User: A phenylalanine in a loop of the target, a DUF3558 domain-containing protein from Pseudonocardiaceae, touches both helices of a 72-residue minibinder. How does editing the binder change this interface?

Target: MDGRLRRTAPLAALVAGVFLLSACGGGDAASEETSKRLPEGNDACELLEQGAAATALGVSDVEVTPSGFQCDFRAVDGFAGANVIRGQAMDAMATGEEVDLEGTPGTRLEGAGESSCGVGVTLDPDDEAQQFAVIANSDTSDDAKDPCTLSDDVAQAVLNGLPE

Starting binder: NFVRFLNHLIARLYELGVRAFLIKEKAKKAKSAEEIEEVAQDIQNLLDNIETVIEQTKKKLEKVIEEEKAAQ

Backbone model:
């Protein structure tokens, strides 16, 4: 056992050896293929960096508006945007359609009309806090992304920023 | 143009409606004083966000109006 006390600070000490096992809640890895977890707390703006949101939305700049368990990322120019929601069950908006986010399963959420669409992601079915959703709105110009693609790209950006 | 703006407004109102629905569902389950206070805070956050959405939306409308006038 190779010096794990120095690596993984939980203790994760470093040196060689790599595990400290006490950090996670036990048992969650057996329920899901993903080891990703949302950071503690209920602030949705912690889930996505402003620059990553702009990239996922395909726009130059976004305005970020915090609102507790919801955070809004909205193009400065034009009409594209996404609302990120954390820790809330989204069954009432679910269509029943499954979505694949590069191996992470998601669920299609209804949007308003043809310009909006959403996706929900459950990271731990036994912990309501370990879920998030994105509802996105496309610009509806001739070159605008499909709104479901937009919501899925933003959700992927959230997943990509989470620690394993 | 105005149609694109109105599509945007419809989506923003839907997002606000979803937020209100989620808070309502939480309120149905709230039992402790702590849970009730959390719901109250969520409602206050929603009301503050509605004000922000109105401000942001008015600015986008002003820009659409200026663009339409400039095209004359």
């Amino acid at each position: 056992m190779d010096g794990r006390l120095r690596r993984t600070a939980p203790l994760a000490a470093l040196v060689a050896g790599v595990f400290l096992l006490s950090a996670c809640g036990g048992g969650d890895a057996a329920s899901e293929e993903t080891s990703k977890r949302l950071p503690e707390g209920n602030d949705a703006c912690e889930l996505l960096e402003q620059g990553a949101a702009a990239t996922a939305l395909g726009v130059s700049d976004v305005e970020v508006t915090p609102s507790g368990f919801q955070c809004d990322f909205r193009a400065v120019d034009g009409f594209a945007g996404a609302n990120v929601i954390r820790g809330q069950a989204m069954d009432a908006m679910a269509t029943g359609e499954e979505v694949d986010l590069e191996g992470t399963p998601g669920t299609r959420l209804e949007g308003a009309g043809e310009s909006s669409c959403g996706v929900g992601v459950t990271l731990d079915p036994d912990d309501e806090a370990q879920q998030f959703a994105v509802i996105a709105n496309s610009d509806t110009s001739d070159d605008a992304k499909d709104p479901c693609t937009l919501s899925d790209d933003v959700a992927q950006a959230v997943l990509n920023g989470l620690p394993e | 143009n105005f149609v694109r703006f109105l599509n945007h407004l419809i989506a923003r109102l839907y997002e606000l409606g979803v937020r209100a629905f989620l808070i309502k569902e939480k309120a149905k389950k709230a039992k402790s004083a702590e849970e009730i206070e959390e719901v109250a805070q969520d409602i206050q956050n929603l009301l503050d966000n509605i004000e922000t959405v109105i401000e942001q939306t008015k600015k986008k409308l002003e820009k659409v109006i200026e663009e339409e006038k400039a095209a004359q």

Model: That residue is the target's F79; the site also includes charged strand residues D72 and R74 and a greasy patch around F69, I85 and M90. Every structure and effect here comes from comparing computed models, with nothing measured. Each round edits the template, the best design so far.

User: Round 1 combines A to S at position 11, Y to H at position 14 and V to I at position 18. What do they replace?

Model: A11 touches the target's N137, Y14 hydrogen-bonds to its E110 backbone and lies against G111, A112 and I135, and V18 meets M93 and I135. The combination is predicted to be strongly deleterious. S11 and H14 find new hydrogen bonds, but positions 14 and 18 both leave I135. Lost hydrophobic packing may matter, though no edit is isolated.

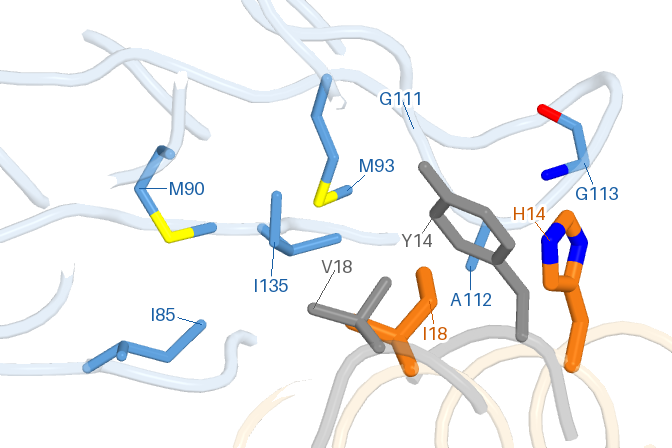
Edits at positions 14 (Y to H) and 18 (V to I) near M93, A112 and I135, with old side chains gray, new ones orange and target residues blue. Dashes in these pictures mark polar contacts in a single prediction; the text counts only contacts that most of the models share.

User: What about K to R at position 69?

Model: This binder lysine has no stable target contact. The edit is predicted to be neutral, plausibly because arginine keeps the charge and also stays clear. The template keeps lysine.

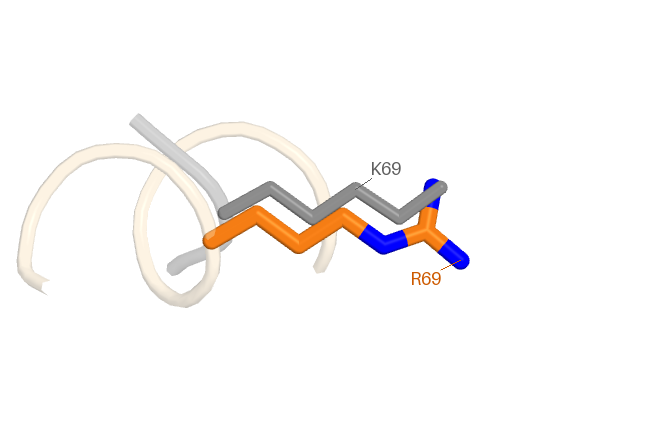
K to R at position 69, with no target residue nearby.

User: And L to T at position 22?

Model: L22, in the first helix, nestles among the target's F69, I85, Q88 and M90. The prediction is strongly deleterious. Threonine retains only Q88, and is probably too small and polar for this patch.

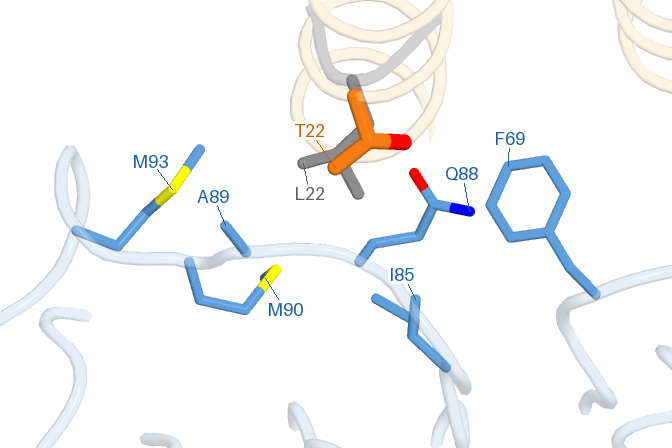
L to T at position 22, beside F69, I85, Q88 and M90.

User: How does L to I at position 22 fare?

Model: Replacing that same leucine is predicted to be beneficial, and I22 enters the template. It keeps F69, Q88 and M90 but loses I85. Isoleucine preserves size and hydrophobicity, although the contacts do not explain the gain.

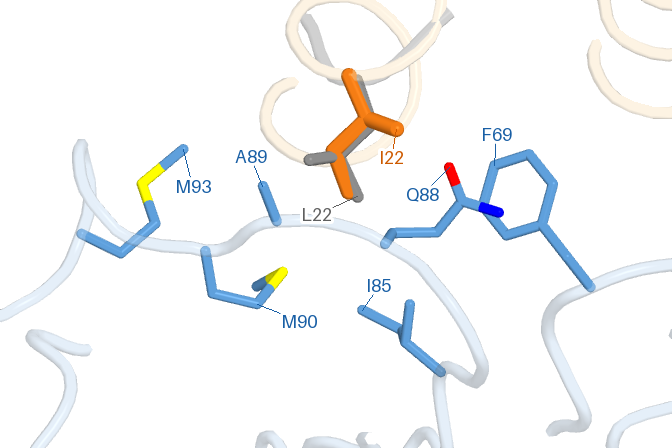
L to I at position 22, among F69, I85, Q88 and M90.

User: Round 5 has V to S at position 18, D to S at position 42 and K to F at position 63.

Model: V18 contacts the target's M93 and I135, D42 rests on its F69, and K63 pairs with its D77. Together the edits are predicted to be severely deleterious, leaving no reliable binding arrangement. Lost packing or lost charge pairing could each contribute.

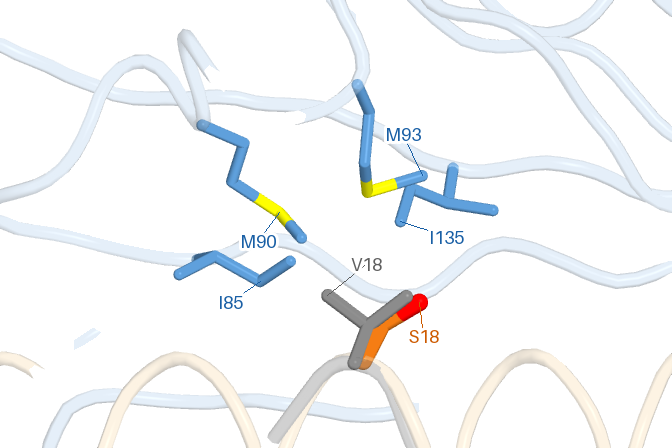
V to S at position 18, near M93 and I135.

User: What happens with Q to I at position 56?

Model: Q56, in the second helix, hydrogen-bonds to the target's T65. This edit comes out as deleterious. Isoleucine only grazes the target's E63 and T65, and the binder's K63 loses its salt bridge. This polar edge seems to suit a hydrogen-bonding side chain.

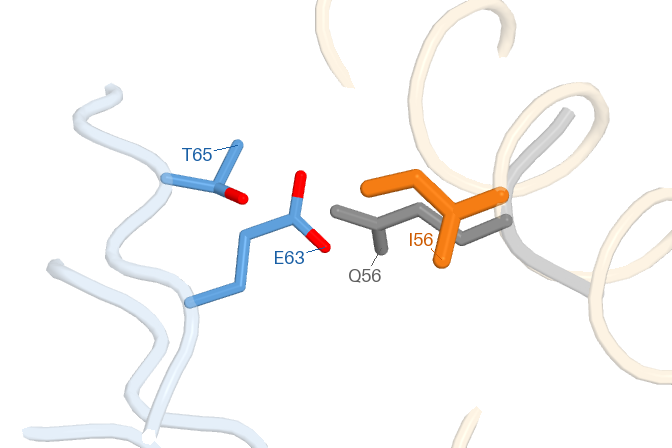
Q to I at position 56, opposite E63 and T65.

User: And T to E at position 57?

Model: T57 makes no lasting target contact. A deleterious effect is predicted. Glutamate makes none either, while the binder's H8 gains a backbone hydrogen bond to F79 and K60 loses one to V76. Any cause is probably indirect.

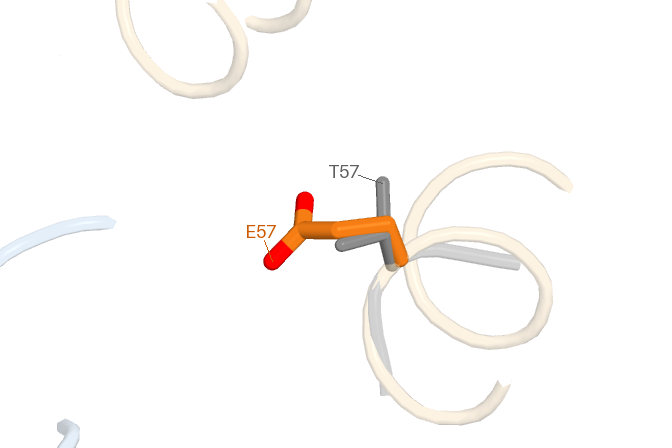
T to E at position 57, with no target residue in range.

User: Round 8 joins F to H at position 5, I to V at position 22 and V to Y at position 64.

Model: F5 leans on the target's F79, V64 brushes it, and I22 occupies the greasy patch. The set is predicted to be strongly deleterious, and its placement is too uncertain to read contacts. Disturbing both hydrophobic regions at once may be responsible.

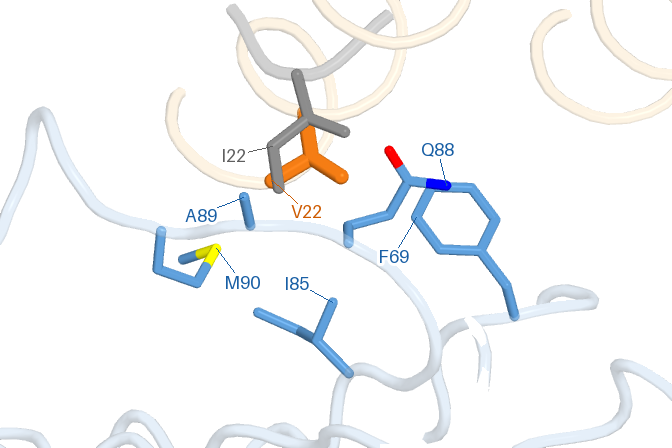
I to V at position 22, near F69, I85 and M90.

User: What does F to L at position 21 do?

Model: F21 lies against the target's helical A92 and M93. The prediction is neutral, so the template keeps F21. Leucine makes no consistent contact, suggesting that this packing adds little.

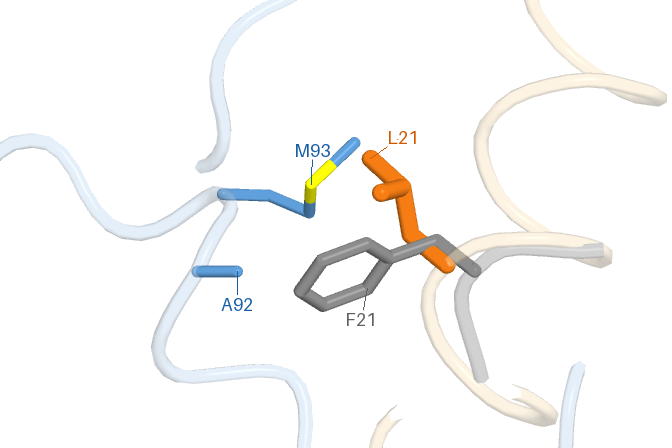
F to L at position 21, beside A92 and M93.

User: And E to K at position 15?

Model: E15 forms a salt bridge with the target's R74, touches N83 and sits near the like-charged D72. Reversing its charge is predicted to be highly deleterious, with no dependable docking. Repulsion from R74 likely outweighs any attraction to D72.

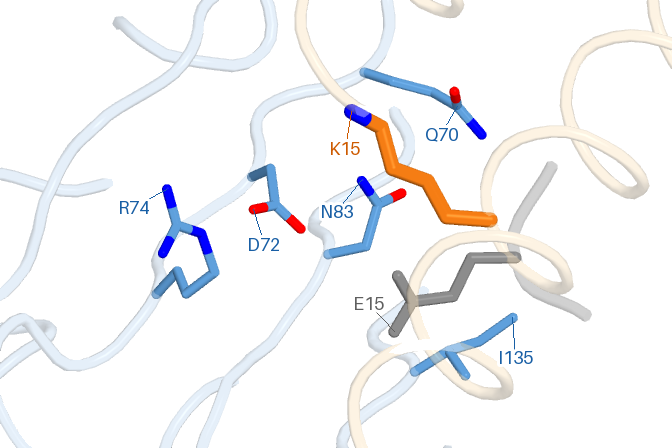
E to K at position 15, facing D72, R74 and N83.

User: How about R to Q at position 12?

Model: R12 pairs with the target's D72 and lies against R74 despite their shared charge. The models rate this edit strongly deleterious. Glutamine holds no contact, and the binder's A11 and Y14 lose N137 and E110, respectively. The salt bridge probably helps seat the helix.

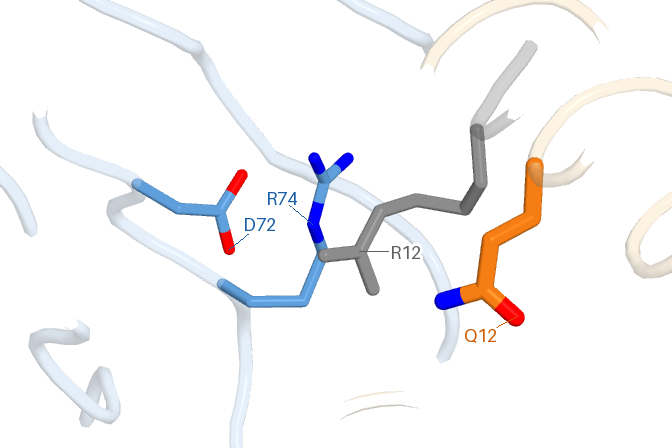
R to Q at position 12, opposite D72 and R74.

User: Round 12 is T to S at position 52.

Model: In the template, T52 just skims the target's T65. The edit is predicted to be deleterious. Serine skims it too, so the contacts leave the loss unexplained.

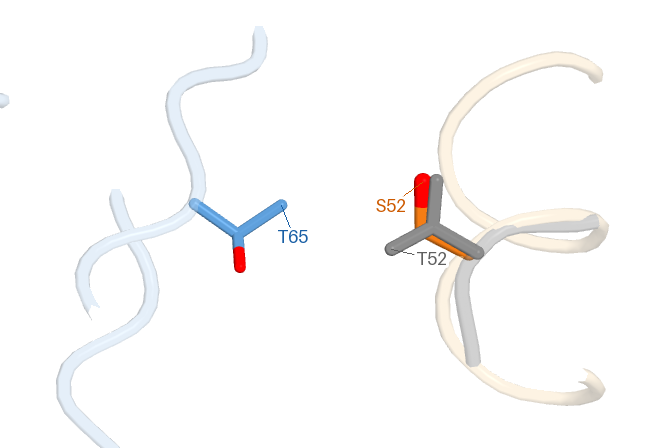
T to S at position 52, next to T65.

User: What of H to M at position 8, K to T at position 26 and K to W at position 63 together?

Model: H8 rests on the target's F79, K26 grazes its F69 and Q88, and K63 pairs with D77. The predicted result is deleterious. M8 and W63 both meet F79, but T26 loses touch, the salt bridge disappears, and the binder's I23 and D42 leave F69. The added packing apparently cannot offset these losses.

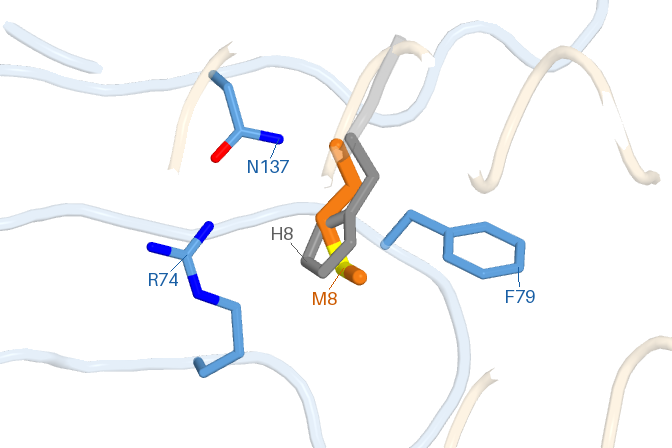
H to M at position 8, near R74, F79 and N137.

User: Round 14 brings R to Q at position 4, E to D at position 15 and I to K at position 22.

Model: R4 touches the target's F79 and pairs with D139, E15 pairs with R74, and I22 sits in the greasy patch. This trio is predicted to be severely deleterious, yielding no trustworthy complex. Removing one charge, shortening another and placing a third among hydrophobic residues could all hurt.

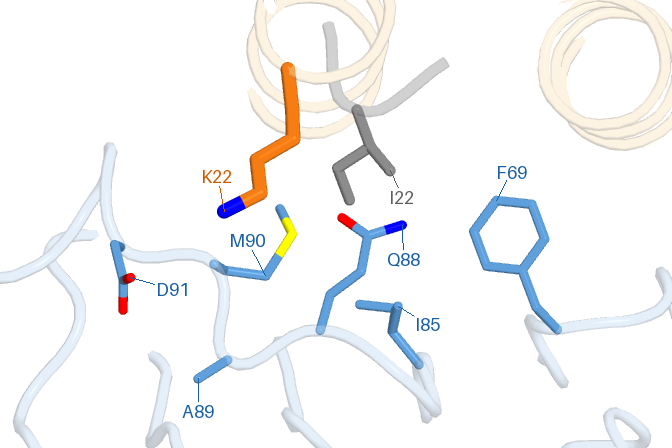
I to K at position 22, near F69, I85 and M90.

User: And I to Y at position 22?

Model: I22 contacts the target's F69, Q88 and M90. Tyrosine is predicted to be strongly deleterious. It keeps only M90, and the binder's V18 loses I135, so the ring is probably too bulky.

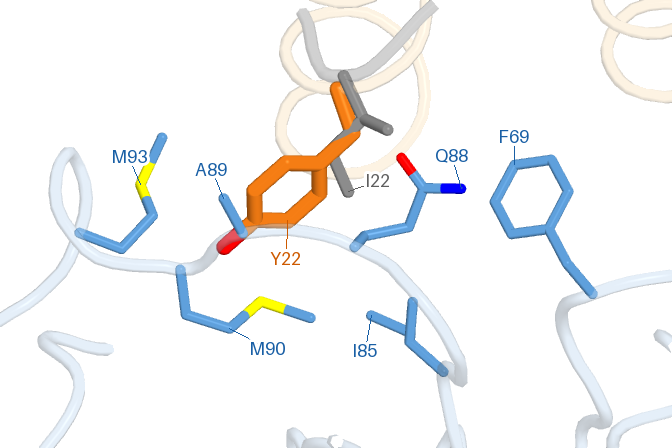
I to Y at position 22, beside F69, Q88 and M90.

User: What about H to Y at position 8?

Model: H8 sits against the target's F79. Here the prediction is beneficial, and Y8 joins the template. It touches both F79 and R74, while the binder's R4 gains T140 and V64 settles onto F79. The larger ring may fill this space better.

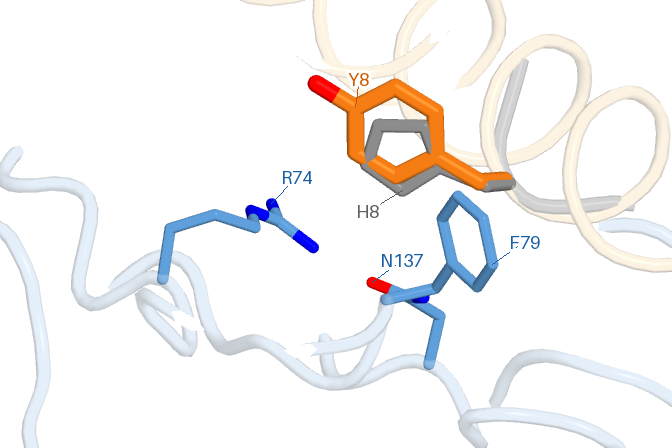
H to Y at position 8, near R74, F79 and N137.

User: And F to L at position 2?

Model: F2 has no persistent target contact. The edit is predicted to be neutral and is not kept. Leucine also stays clear, and Y8 loses R74, suggesting that contact is dispensable.

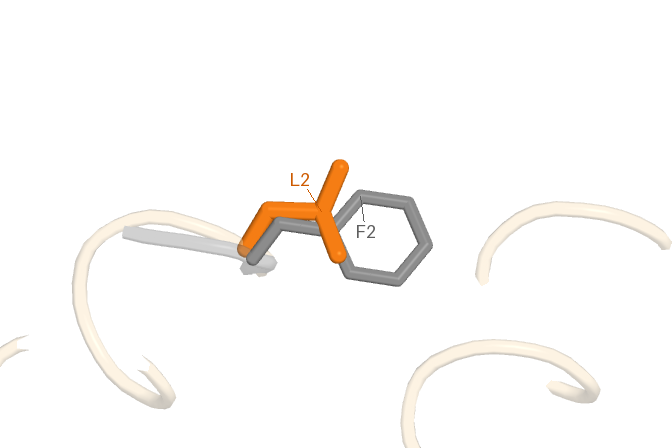
F to L at position 2, with no target residue close by.

User: Round 18 combines R to K at position 4, A to D at position 11 and E to Q at position 15.

Model: R4 pairs with the target's D139 and touches F79, T140 and S141; A11 meets N137; E15 pairs with R74 and hydrogen-bonds to N83. A strongly deleterious effect is predicted. K4 keeps only F79, while D11 hydrogen-bonds to S116 and Q15 to R74. These bonds seem poor substitutes for the salt bridges, though blame cannot be divided.

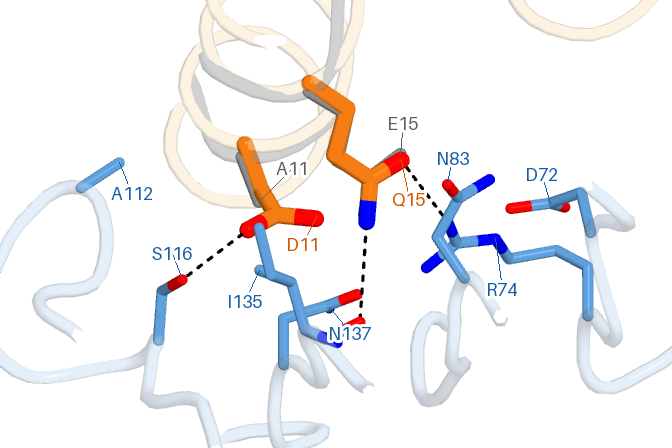
E to Q at position 15 and A to D at position 11, near R74, N83, S116 and N137.

User: What about R to F at position 19, I to L at position 22 and K to R at position 69?

Model: R19 hydrogen-bonds to the target's S67 and touches its F69 and Q70, I22 occupies the greasy patch, and the binder's K69 has no stable contact. The combination is predicted to be beneficial and becomes the template. F19 lies against S67, F69 and Q70, L22 regains I85, R69 stays clear, and Q56 switches from T65 to the target's E63. Broader hydrophobic packing may help, but no edit can take sole credit.

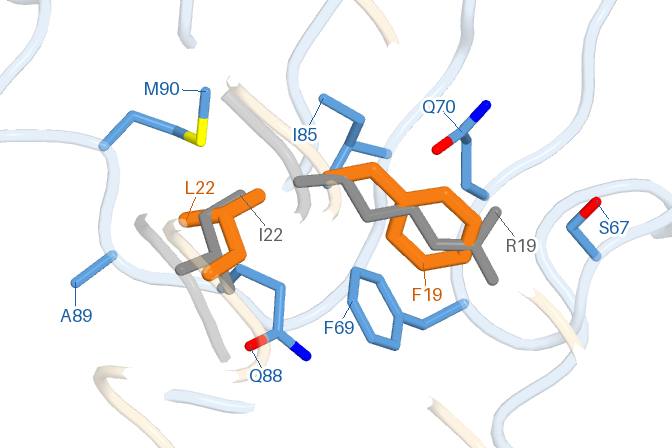
R to F at position 19 and I to L at position 22, near S67, F69, Q70 and I85.

User: Which design is best overall?

Model: That one, which carries Y8, F19 and R69, with leucine restored at position 22. It is predicted to be far better than the start, with a confidently modelled interface.

Final binder: NFVRFLNYLIARLYELGVFAFLIKEKAKKAKSAEEIEEVAQDIQNLLDNIETVIEQTKKKLEKVIEEERAAQ

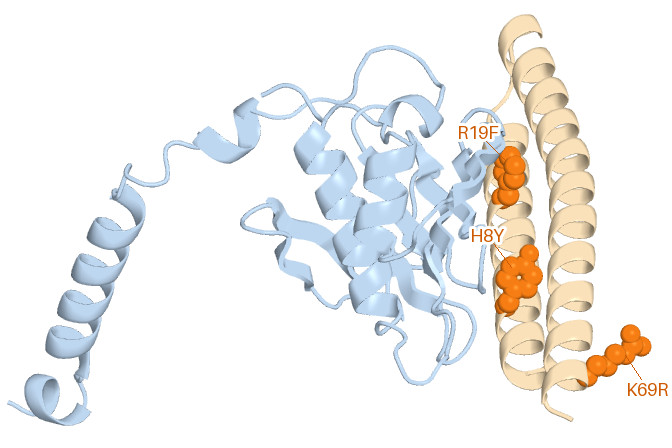
The final complex, with the target pale blue, the binder pale orange and side chains differing from the start as orange spheres.

User: What does this target want from a binder?

Model: The predictions favor R12 and E15 opposite the target's D72 and R74, and leucine or isoleucine at position 22 in its greasy patch. They favor tyrosine at position 8 against F79, Q56 at the polar edge, and threonines at positions 52 and 57.

Support for F19, Y14, V18 and the salt bridges from R4 and K63 comes only from combined edits. Binder positions 2, 21 and 69 tolerate the conservative edits tried. The models argue against removing the charge at position 12, reversing it at 15, or putting small polar or bulky aromatic side chains at 22.